Mutational analysis of a helical minibinder against FliT

The target is FliT, a small helical chaperone of flagellar biosynthesis in Enterobacteriaceae. Its binding site is an elongated hydrophobic surface formed mainly by helices, with charged side chains along its edges and a loop at one end.

Target sequence: MSASFSSLQQWLLLRSVSQQMLRLASENKWDELVEGEMEYIRLVESLAQDPNPPGDPSTQSQIRELLHTIIDNENEVKRLLNIRMDELKVLIQNGNQQKTLTSTYSNLSGMLLVPDAPTAPQ

Starting binder sequence: SDEEEIEEELEELMREFEEIEEEMEREMERFERAASGSDGDDDAVFMKEMKGFIMFLAMRAALLMVIMRKLRELERAAARAR

Predicted structure:
Amino acid sequence: MSASFSSLQQWLLLRSVSQQMLRLASENKWDELVEGEMEYIRLVESLAQDPNPPGDPSTQSQIRELLHTIIDNENEVKRLLNIRMDELKVLIQNGNQQKTLTSTYSNLSGMLLVPDAPTAPQ
Amino acid sequence: SDEEEIEEELEELMREFEEIEEEMEREMERFERAASGSDGDDDAVFMKEMKGFIMFLAMRAALLMVIMRKLRELERAAARAR
């Protein structure tokens, strides 16, 4: 009896999870975002296994609007992910260029440099 | 290098992700057409398109999670390189 209402509430929860995932991505909290993806997947799988369709056109329209919002949130998460990937690539390239110049210069001078220990913010 | 291998794997994963997104976009167009054009058969068509779309949502989310874990590997590798 309440499967149609339960389905809509699961879609609302999925939107809420997608909004939280966008917030976490914006804050560069990628480890917490992975946990959010696991919850997202569980909800999506639950929706896929639900045998009861939403019955009325109004509920179907609400689900379509929620889908658009969820996809928009996920597209923004992807955009932020790409930005982070590009930032890391630049950081790695700068570090490699610095090590290459140091190694080349040391070989020309007859000195051998040991790479510095990394400082890693957590 | 480890960083180059991780970057290459990330690029491959992102290409797969974009392919899934293209399939999802096509499913969404079918879904929207079914919703706006049909009368008497809307519930059956809605469910068929919804189930297909839900499958792509799950695949996208799983792949995104793999990508995020690989990105974390890149972050750790970058921190060690410094």

The 82-residue binder has two helices. The second lays nonpolar side chains along the site, from the target's Pro53 and Trp11 to its Leu88 and Ile92, while the first contributes further packing and salt bridges to target Lys78 and Lys89. No design was made or assayed, so all structures and binding effects are predictions. Each trial mutates the current lead, the best design so far, and is judged against it.

1. L74V is predicted to weaken binding. Leu74, near the end of the binder's second helix, rests against target Leu88 and Ile92. The shorter valine only grazes Leu88, and binder Ala78 also loses Ile92. Poorer coverage of this hydrophobic patch probably accounts for the result, and leucine stays.

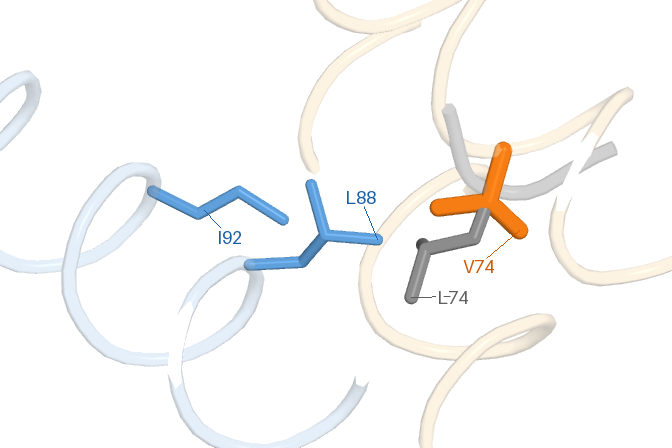
L74V beside target Leu88 and Ile92, with the old side chain gray, the new one orange and the target's residues blue. Only one of the repeated predictions is pictured each time, with dashes for its possible hydrogen bonds; some don't hold up in repeat predictions, and the text doesn't count them.

2. M47N+A61G leaves predicted affinity about the same. In the second helix, Asn47 meets target Pro53 as methionine did. Removing the methyl group of binder Ala61 trades packing against target Tyr40 and Ile41 for glancing contact with Glu37 and Ile41. The pair is tolerated despite this loss, but is not adopted.

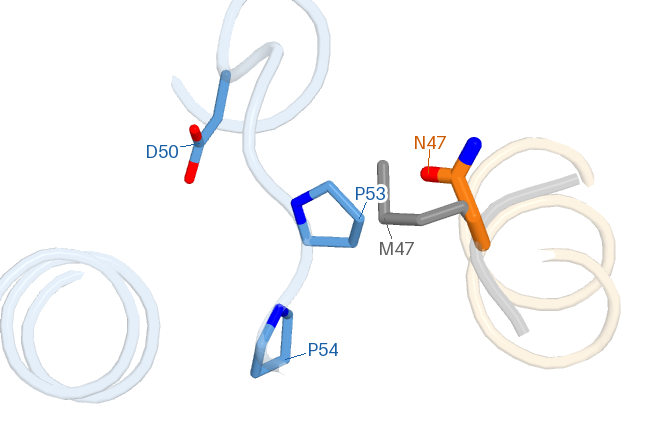
M47N with target Asp50, Pro53 and Pro54.

3. With L74F, the design is about as likely to bind, by the model. The aromatic ring keeps leucine's partners, target Leu88 and Ile92, and extends to Lys89, while binder Leu10 parts from target Met85. There seems to be room for extra bulk but no net reward, and the current lead stands.

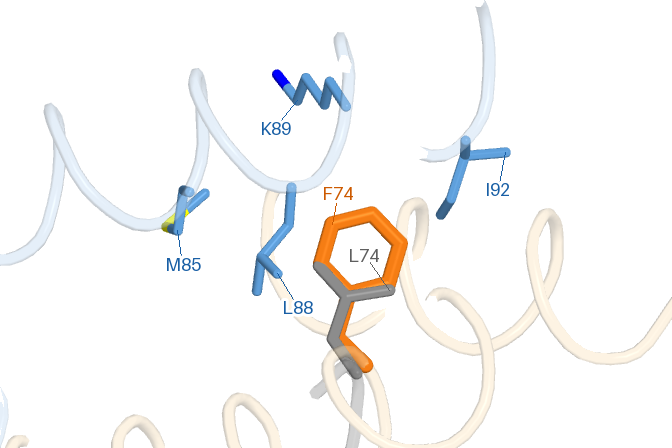
L74F among target Met85, Leu88, Lys89 and Ile92.

4. M50L is predicted to strengthen binding. This second-helix position stays against target Trp11 and exchanges target Leu67 for Ile63. Leucine is branched and less flexible than methionine, so it may fit beside the indole ring with less loss of conformational freedom. The mutant becomes the current lead.

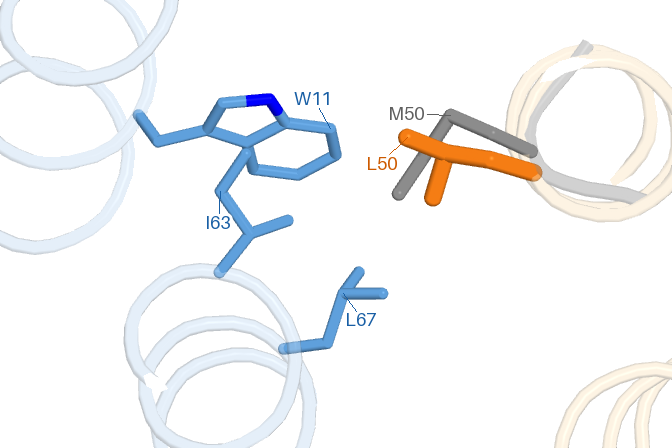
M50L with target Trp11, Ile63 and Leu67.

5. Predicted affinity is essentially unchanged by A35R. Ala35, late in the binder's first helix, only brushes target Arg64. Arginine makes fuller contact but brings like charges together, so repulsion may cancel the added packing. Alanine is retained.

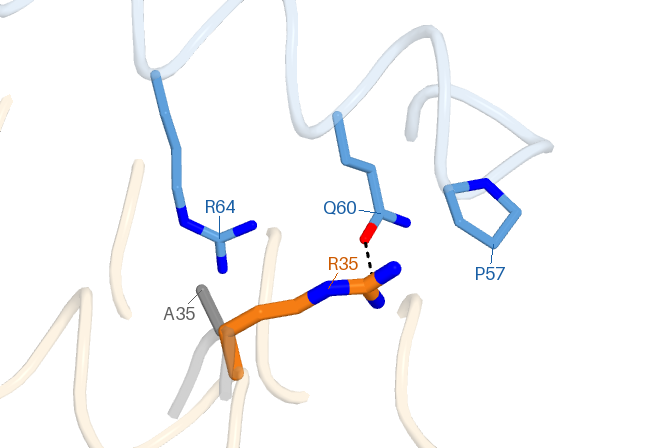
A35R near target Pro57, Gln60 and Arg64.

6. L74I has no appreciable effect on predicted binding. Isoleucine holds target Leu88 but not Ile92. Binder Ile6 and Glu7 replace Glu3 against Ile92, and binder Leu10 reaches Leu88, while binder Met28 and Glu32 lose target His68. Coverage supplied by the first helix may explain why isoleucine is tolerated where valine is not. The mutation is not kept.

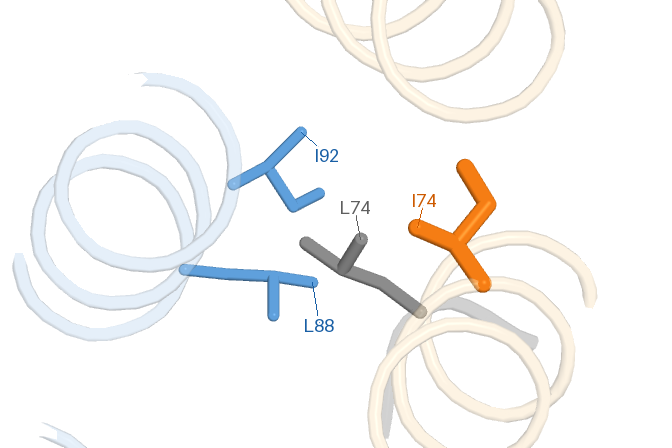
L74I beside target Leu88 and Ile92.

7. E32D+R80A is predicted to stabilize the complex. In the first helix, Asp32 preserves glutamate's hydrogen bond to target His68 with a shorter side chain. Near the binder's C terminus, Arg80 has no stable partner, whereas Ala80 lightly touches target Lys99. Binder Met14 gains target Leu81 and Asn82, binder Glu21 shifts its packing from target Lys78 to Asn75, and binder Arg60 loses its packing and backbone hydrogen bond with target Glu74. A less mobile hydrogen bond or reduced repulsion near Lys99 could contribute, but neither mutation is isolated. Both enter the current lead.

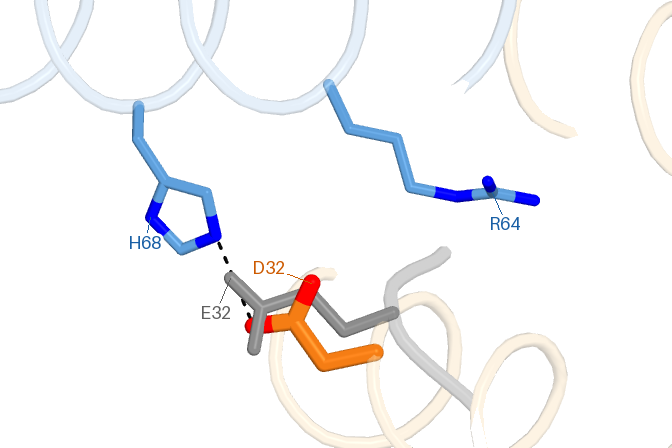
E32D with target Arg64 and His68, the earlier binder superposed on the new pose.

8. Predicted affinity falls with E3Q. At the start of the first helix, glutamine maintains the contact with target Ile92 and adds a hydrogen bond to Asn96. However, binder Glu7 loses target Lys89, and binder Met14 loses target Leu81 and Asn82. A negative charge may suit this lysine-bearing stretch of FliT better than an added hydrogen bond does. Glu3 remains.

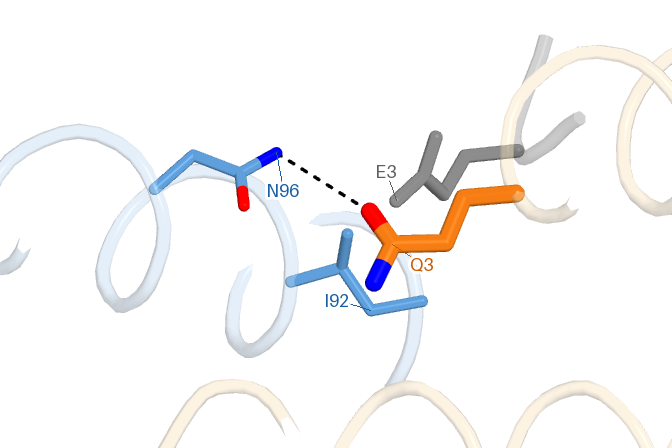
E3Q with target Ile92 and Asn96.

9. M47N alone makes the design less likely to bind, by the model, and is discarded. In the current lead, Met47 lies against Asn52 of the target loop; asparagine meets Pro53 instead, and the packing gained by binder Met14 and Glu21 in trial 7 disappears. Because the same mutation is tolerated in trial 2, its cost seems to depend on the surrounding sequence.

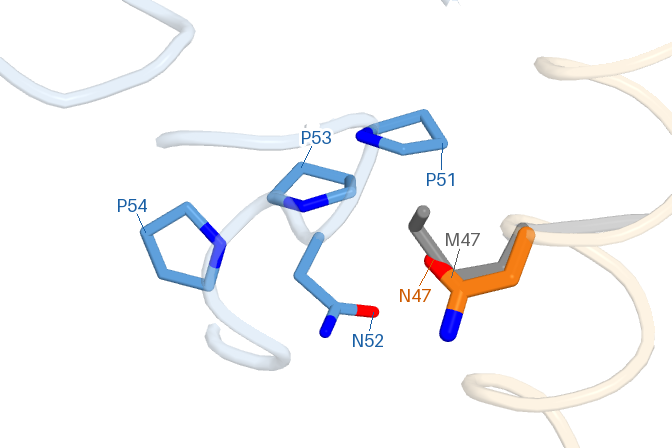
M47N beside target Pro51, Asn52, Pro53 and Pro54.

10. M28E+K51R is predicted to destabilize the complex. Met28 of the first helix contacts target Leu67 and His68; glutamate stays against His68 and hydrogen-bonds to it, but gives up Leu67. Neither lysine nor arginine at binder position 51 engages the target consistently. Lost hydrophobic contact is a plausible cause, although the two effects cannot be separated, and neither mutation is kept.

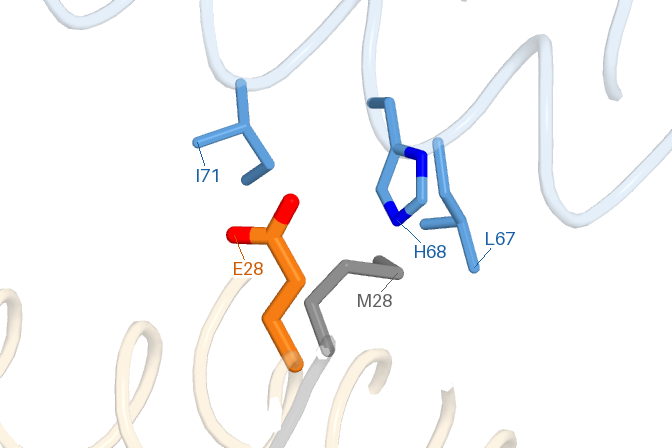
M28E with target Leu67, His68 and Ile71.

11. I54G is predicted to weaken binding greatly. Ile54 projects from the second helix into a hydrophobic cluster of target Trp11, Leu47 and Ala48, whereas glycine makes only marginal contact with target Val44. Removing the side chain probably leaves a cavity, and glycine may also loosen the helix. The current lead keeps isoleucine.

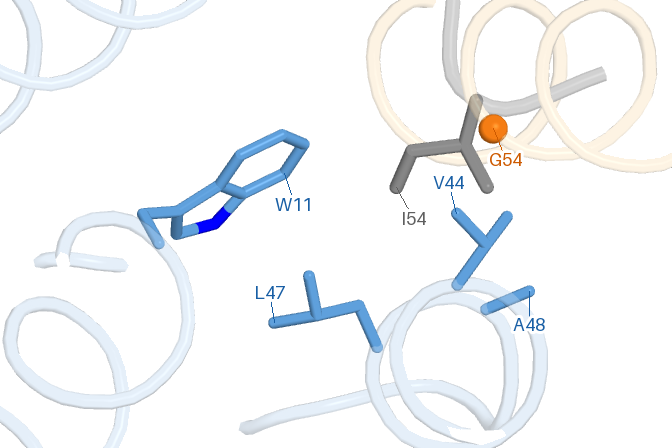
I54G among target Trp11, Val44, Leu47 and Ala48.

12. L57M+M68L neither raises nor lowers predicted affinity appreciably. Both positions lie on the second helix. Met57 retains leucine's contacts with target Trp11, Val44 and Leu67, while Leu68 keeps target Leu33, Val34 and Glu37 and exchanges Leu81 for Trp30. Similar size and hydrophobicity appear sufficient here, but the pair is not carried forward.

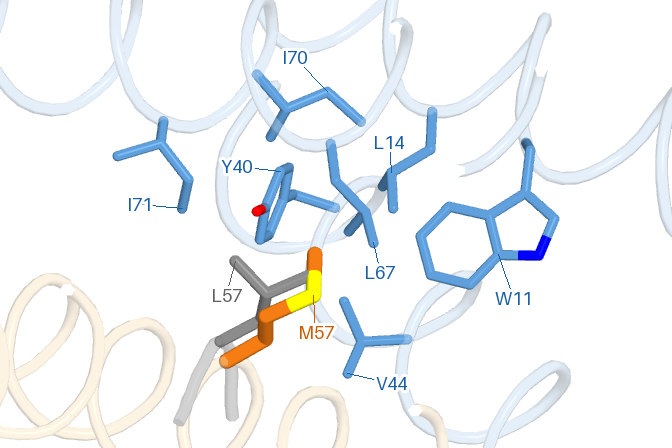
L57M surrounded by target Trp11, Leu14, Tyr40, Val44, Leu67, Ile70 and Ile71.

13. With M28E+A35L, predicted affinity falls sharply. Binder residue 28 leaves target Leu67 and His68 and merely skims Ile71 and Asn75. Leu35 meets target Arg64 as alanine did, but binder Asp32 loses its hydrogen bond to His68. Both designs containing Glu28 fare poorly, which suggests that charge is unwelcome there; the bulkier Leu35 may compound this by shifting the first helix. Both mutations are dropped.

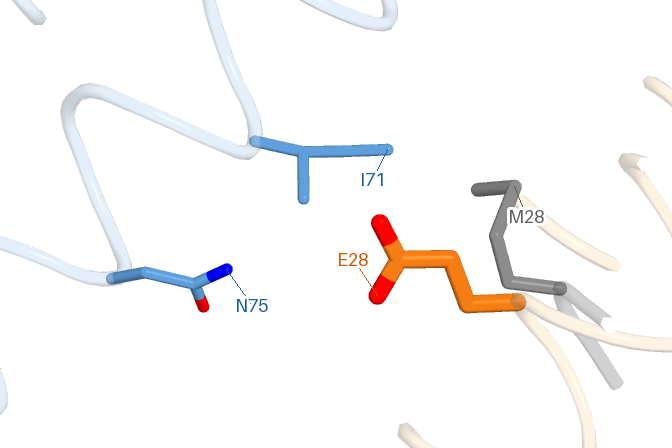
M28E with target Ile71 and Asn75, the earlier binder superposed on the new pose.

14. The D43Q mutant is less likely to bind, by the model. Asp43, early in the second helix, hydrogen-bonds to target Gln60, whereas the longer, neutral glutamine bonds to the backbone of target Pro54. Far away, the salt bridge from binder Glu11 to target Lys89 is also lost. The original hydrogen bond may help position the whole binder, and aspartate stays.

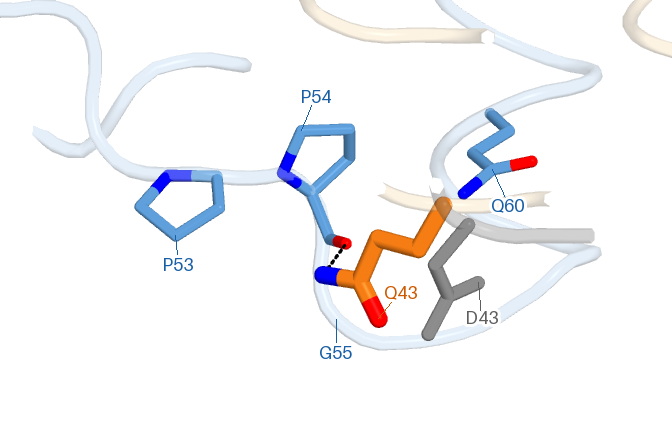
D43Q near target Pro53, Pro54, Gly55 and Gln60.

15. D32W is predicted to destabilize the complex severely and is rejected. Tryptophan lies against target Arg64 and His68 but lacks aspartate's hydrogen bond. At the other end of the first helix, Glu3, Glu7 and Glu11 lose their contacts with target Ile92 or Lys89. Since trial 6 loses the His68 hydrogen bond without penalty, displacement by the large ring, or removal of negative charge near Arg64, probably contributes.

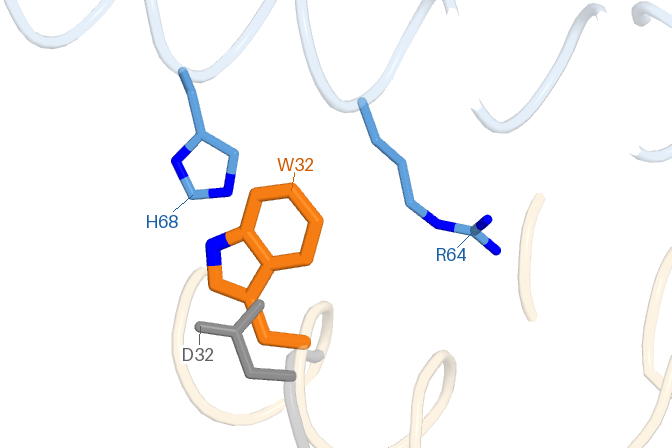
D32W with target Arg64 and His68, the earlier binder superposed on the new pose.

16. F17I+M47L lowers predicted affinity. In the first helix, Ile17 still contacts target Lys78, but neighbouring Glu18 loses its salt bridge to that lysine. Binder residue 47 moves from target Asn52 to Pro51 and Pro53. Either change could be responsible, even though both preserve hydrophobic character, and the current lead is unchanged.

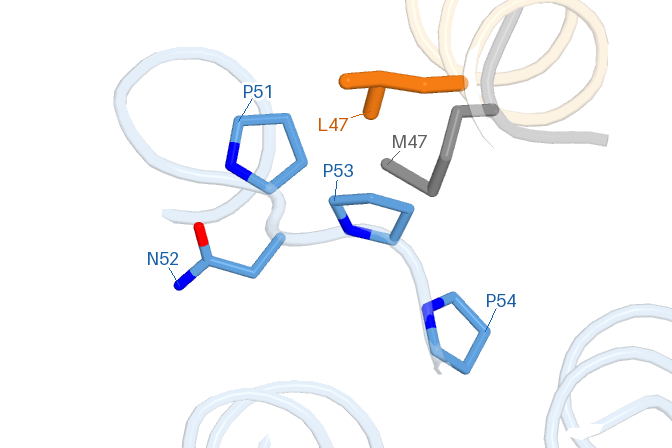
M47L beside target Pro51, Asn52, Pro53 and Pro54.

17. D43K+A58L is predicted to weaken binding. Lys43 forfeits the hydrogen bond to target Gln60 and only brushes that residue and Gly55. Midway along the second helix, Leu58 turns alanine's faint contact with target Val44 into packing against Val44 and Glu45. In light of trial 14, loss of aspartate is the likelier cause, though the effect of A58L alone is unknown. Neither is adopted.

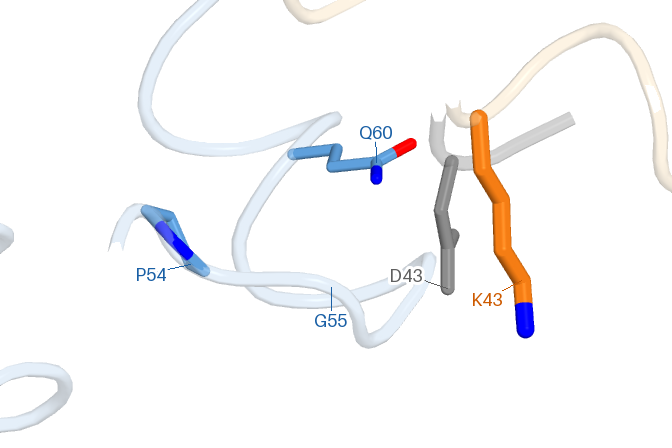
D43K near target Pro54, Gly55 and Gln60.

18. Predicted affinity falls with M47G+E75R. Gly47 gives up target Asn52 and scarcely reaches Pro53. Late in the second helix, Arg75 remains against target Leu88 but replaces glutamate's salt bridge to target Arg84 with one to Asp31. Because the reversed charge finds a partner, lost loop packing may matter more, although the pair leaves this unresolved. It is not kept.

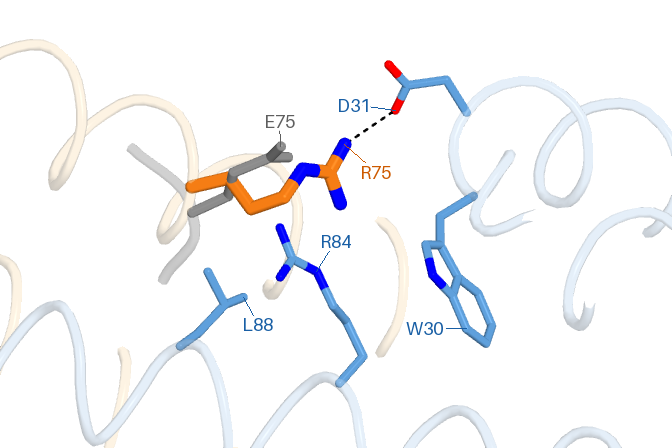
E75R with target Trp30, Asp31, Arg84 and Leu88.

The best design overall is that of trial 7, carrying M50L+E32D+R80A. By the model, it is far more likely to bind than the starting design, and its interface is predicted with confidence.

Final binder sequence: SDEEEIEEELEELMREFEEIEEEMEREMERFDRAASGSDGDDDAVFMKELKGFIMFLAMRAALLMVIMRKLRELERAAAAAR

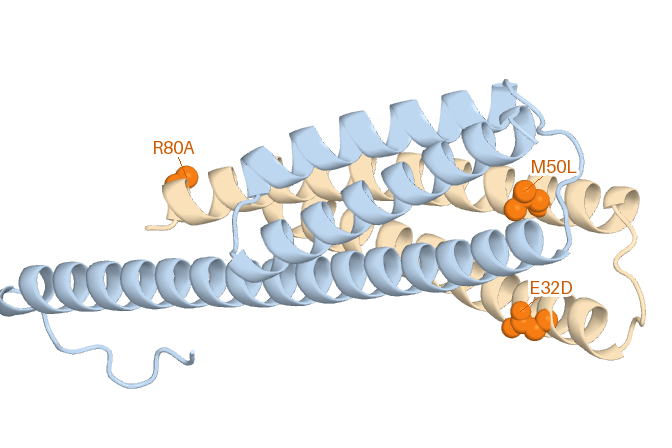
The final complex, with FliT pale blue, the binder pale orange and the side chains changed by M50L+E32D+R80A as orange spheres.

The predictions favor a continuous hydrophobic face on the binder's second helix. Around target Trp11, this means leucine over methionine at binder position 50, a substantial nonpolar side chain such as Ile54, and leucine at 57, with methionine tolerated alongside M68L. Against target Leu88, binder position 74 accepts leucine, isoleucine or phenylalanine better than valine. Methionine remains the best-supported choice at binder positions 28, beside target Leu67, and 47, beside the target loop, although much of that evidence comes from paired mutations.

At the edges, the predictions favor acidic binder residues: Asp43 facing target Gln60, Glu3 near target Ile92, and Asp32 facing target His68, whose advantage over glutamate is seen only together with Ala80. They disfavor glycine in the hydrophobic cluster, tryptophan at position 32, and designs that put a charge at 28 or replace the aspartate at 43. An added hydrogen bond or larger contact surface does not by itself raise predicted affinity, so each mutation is best judged by what it preserves along both helices.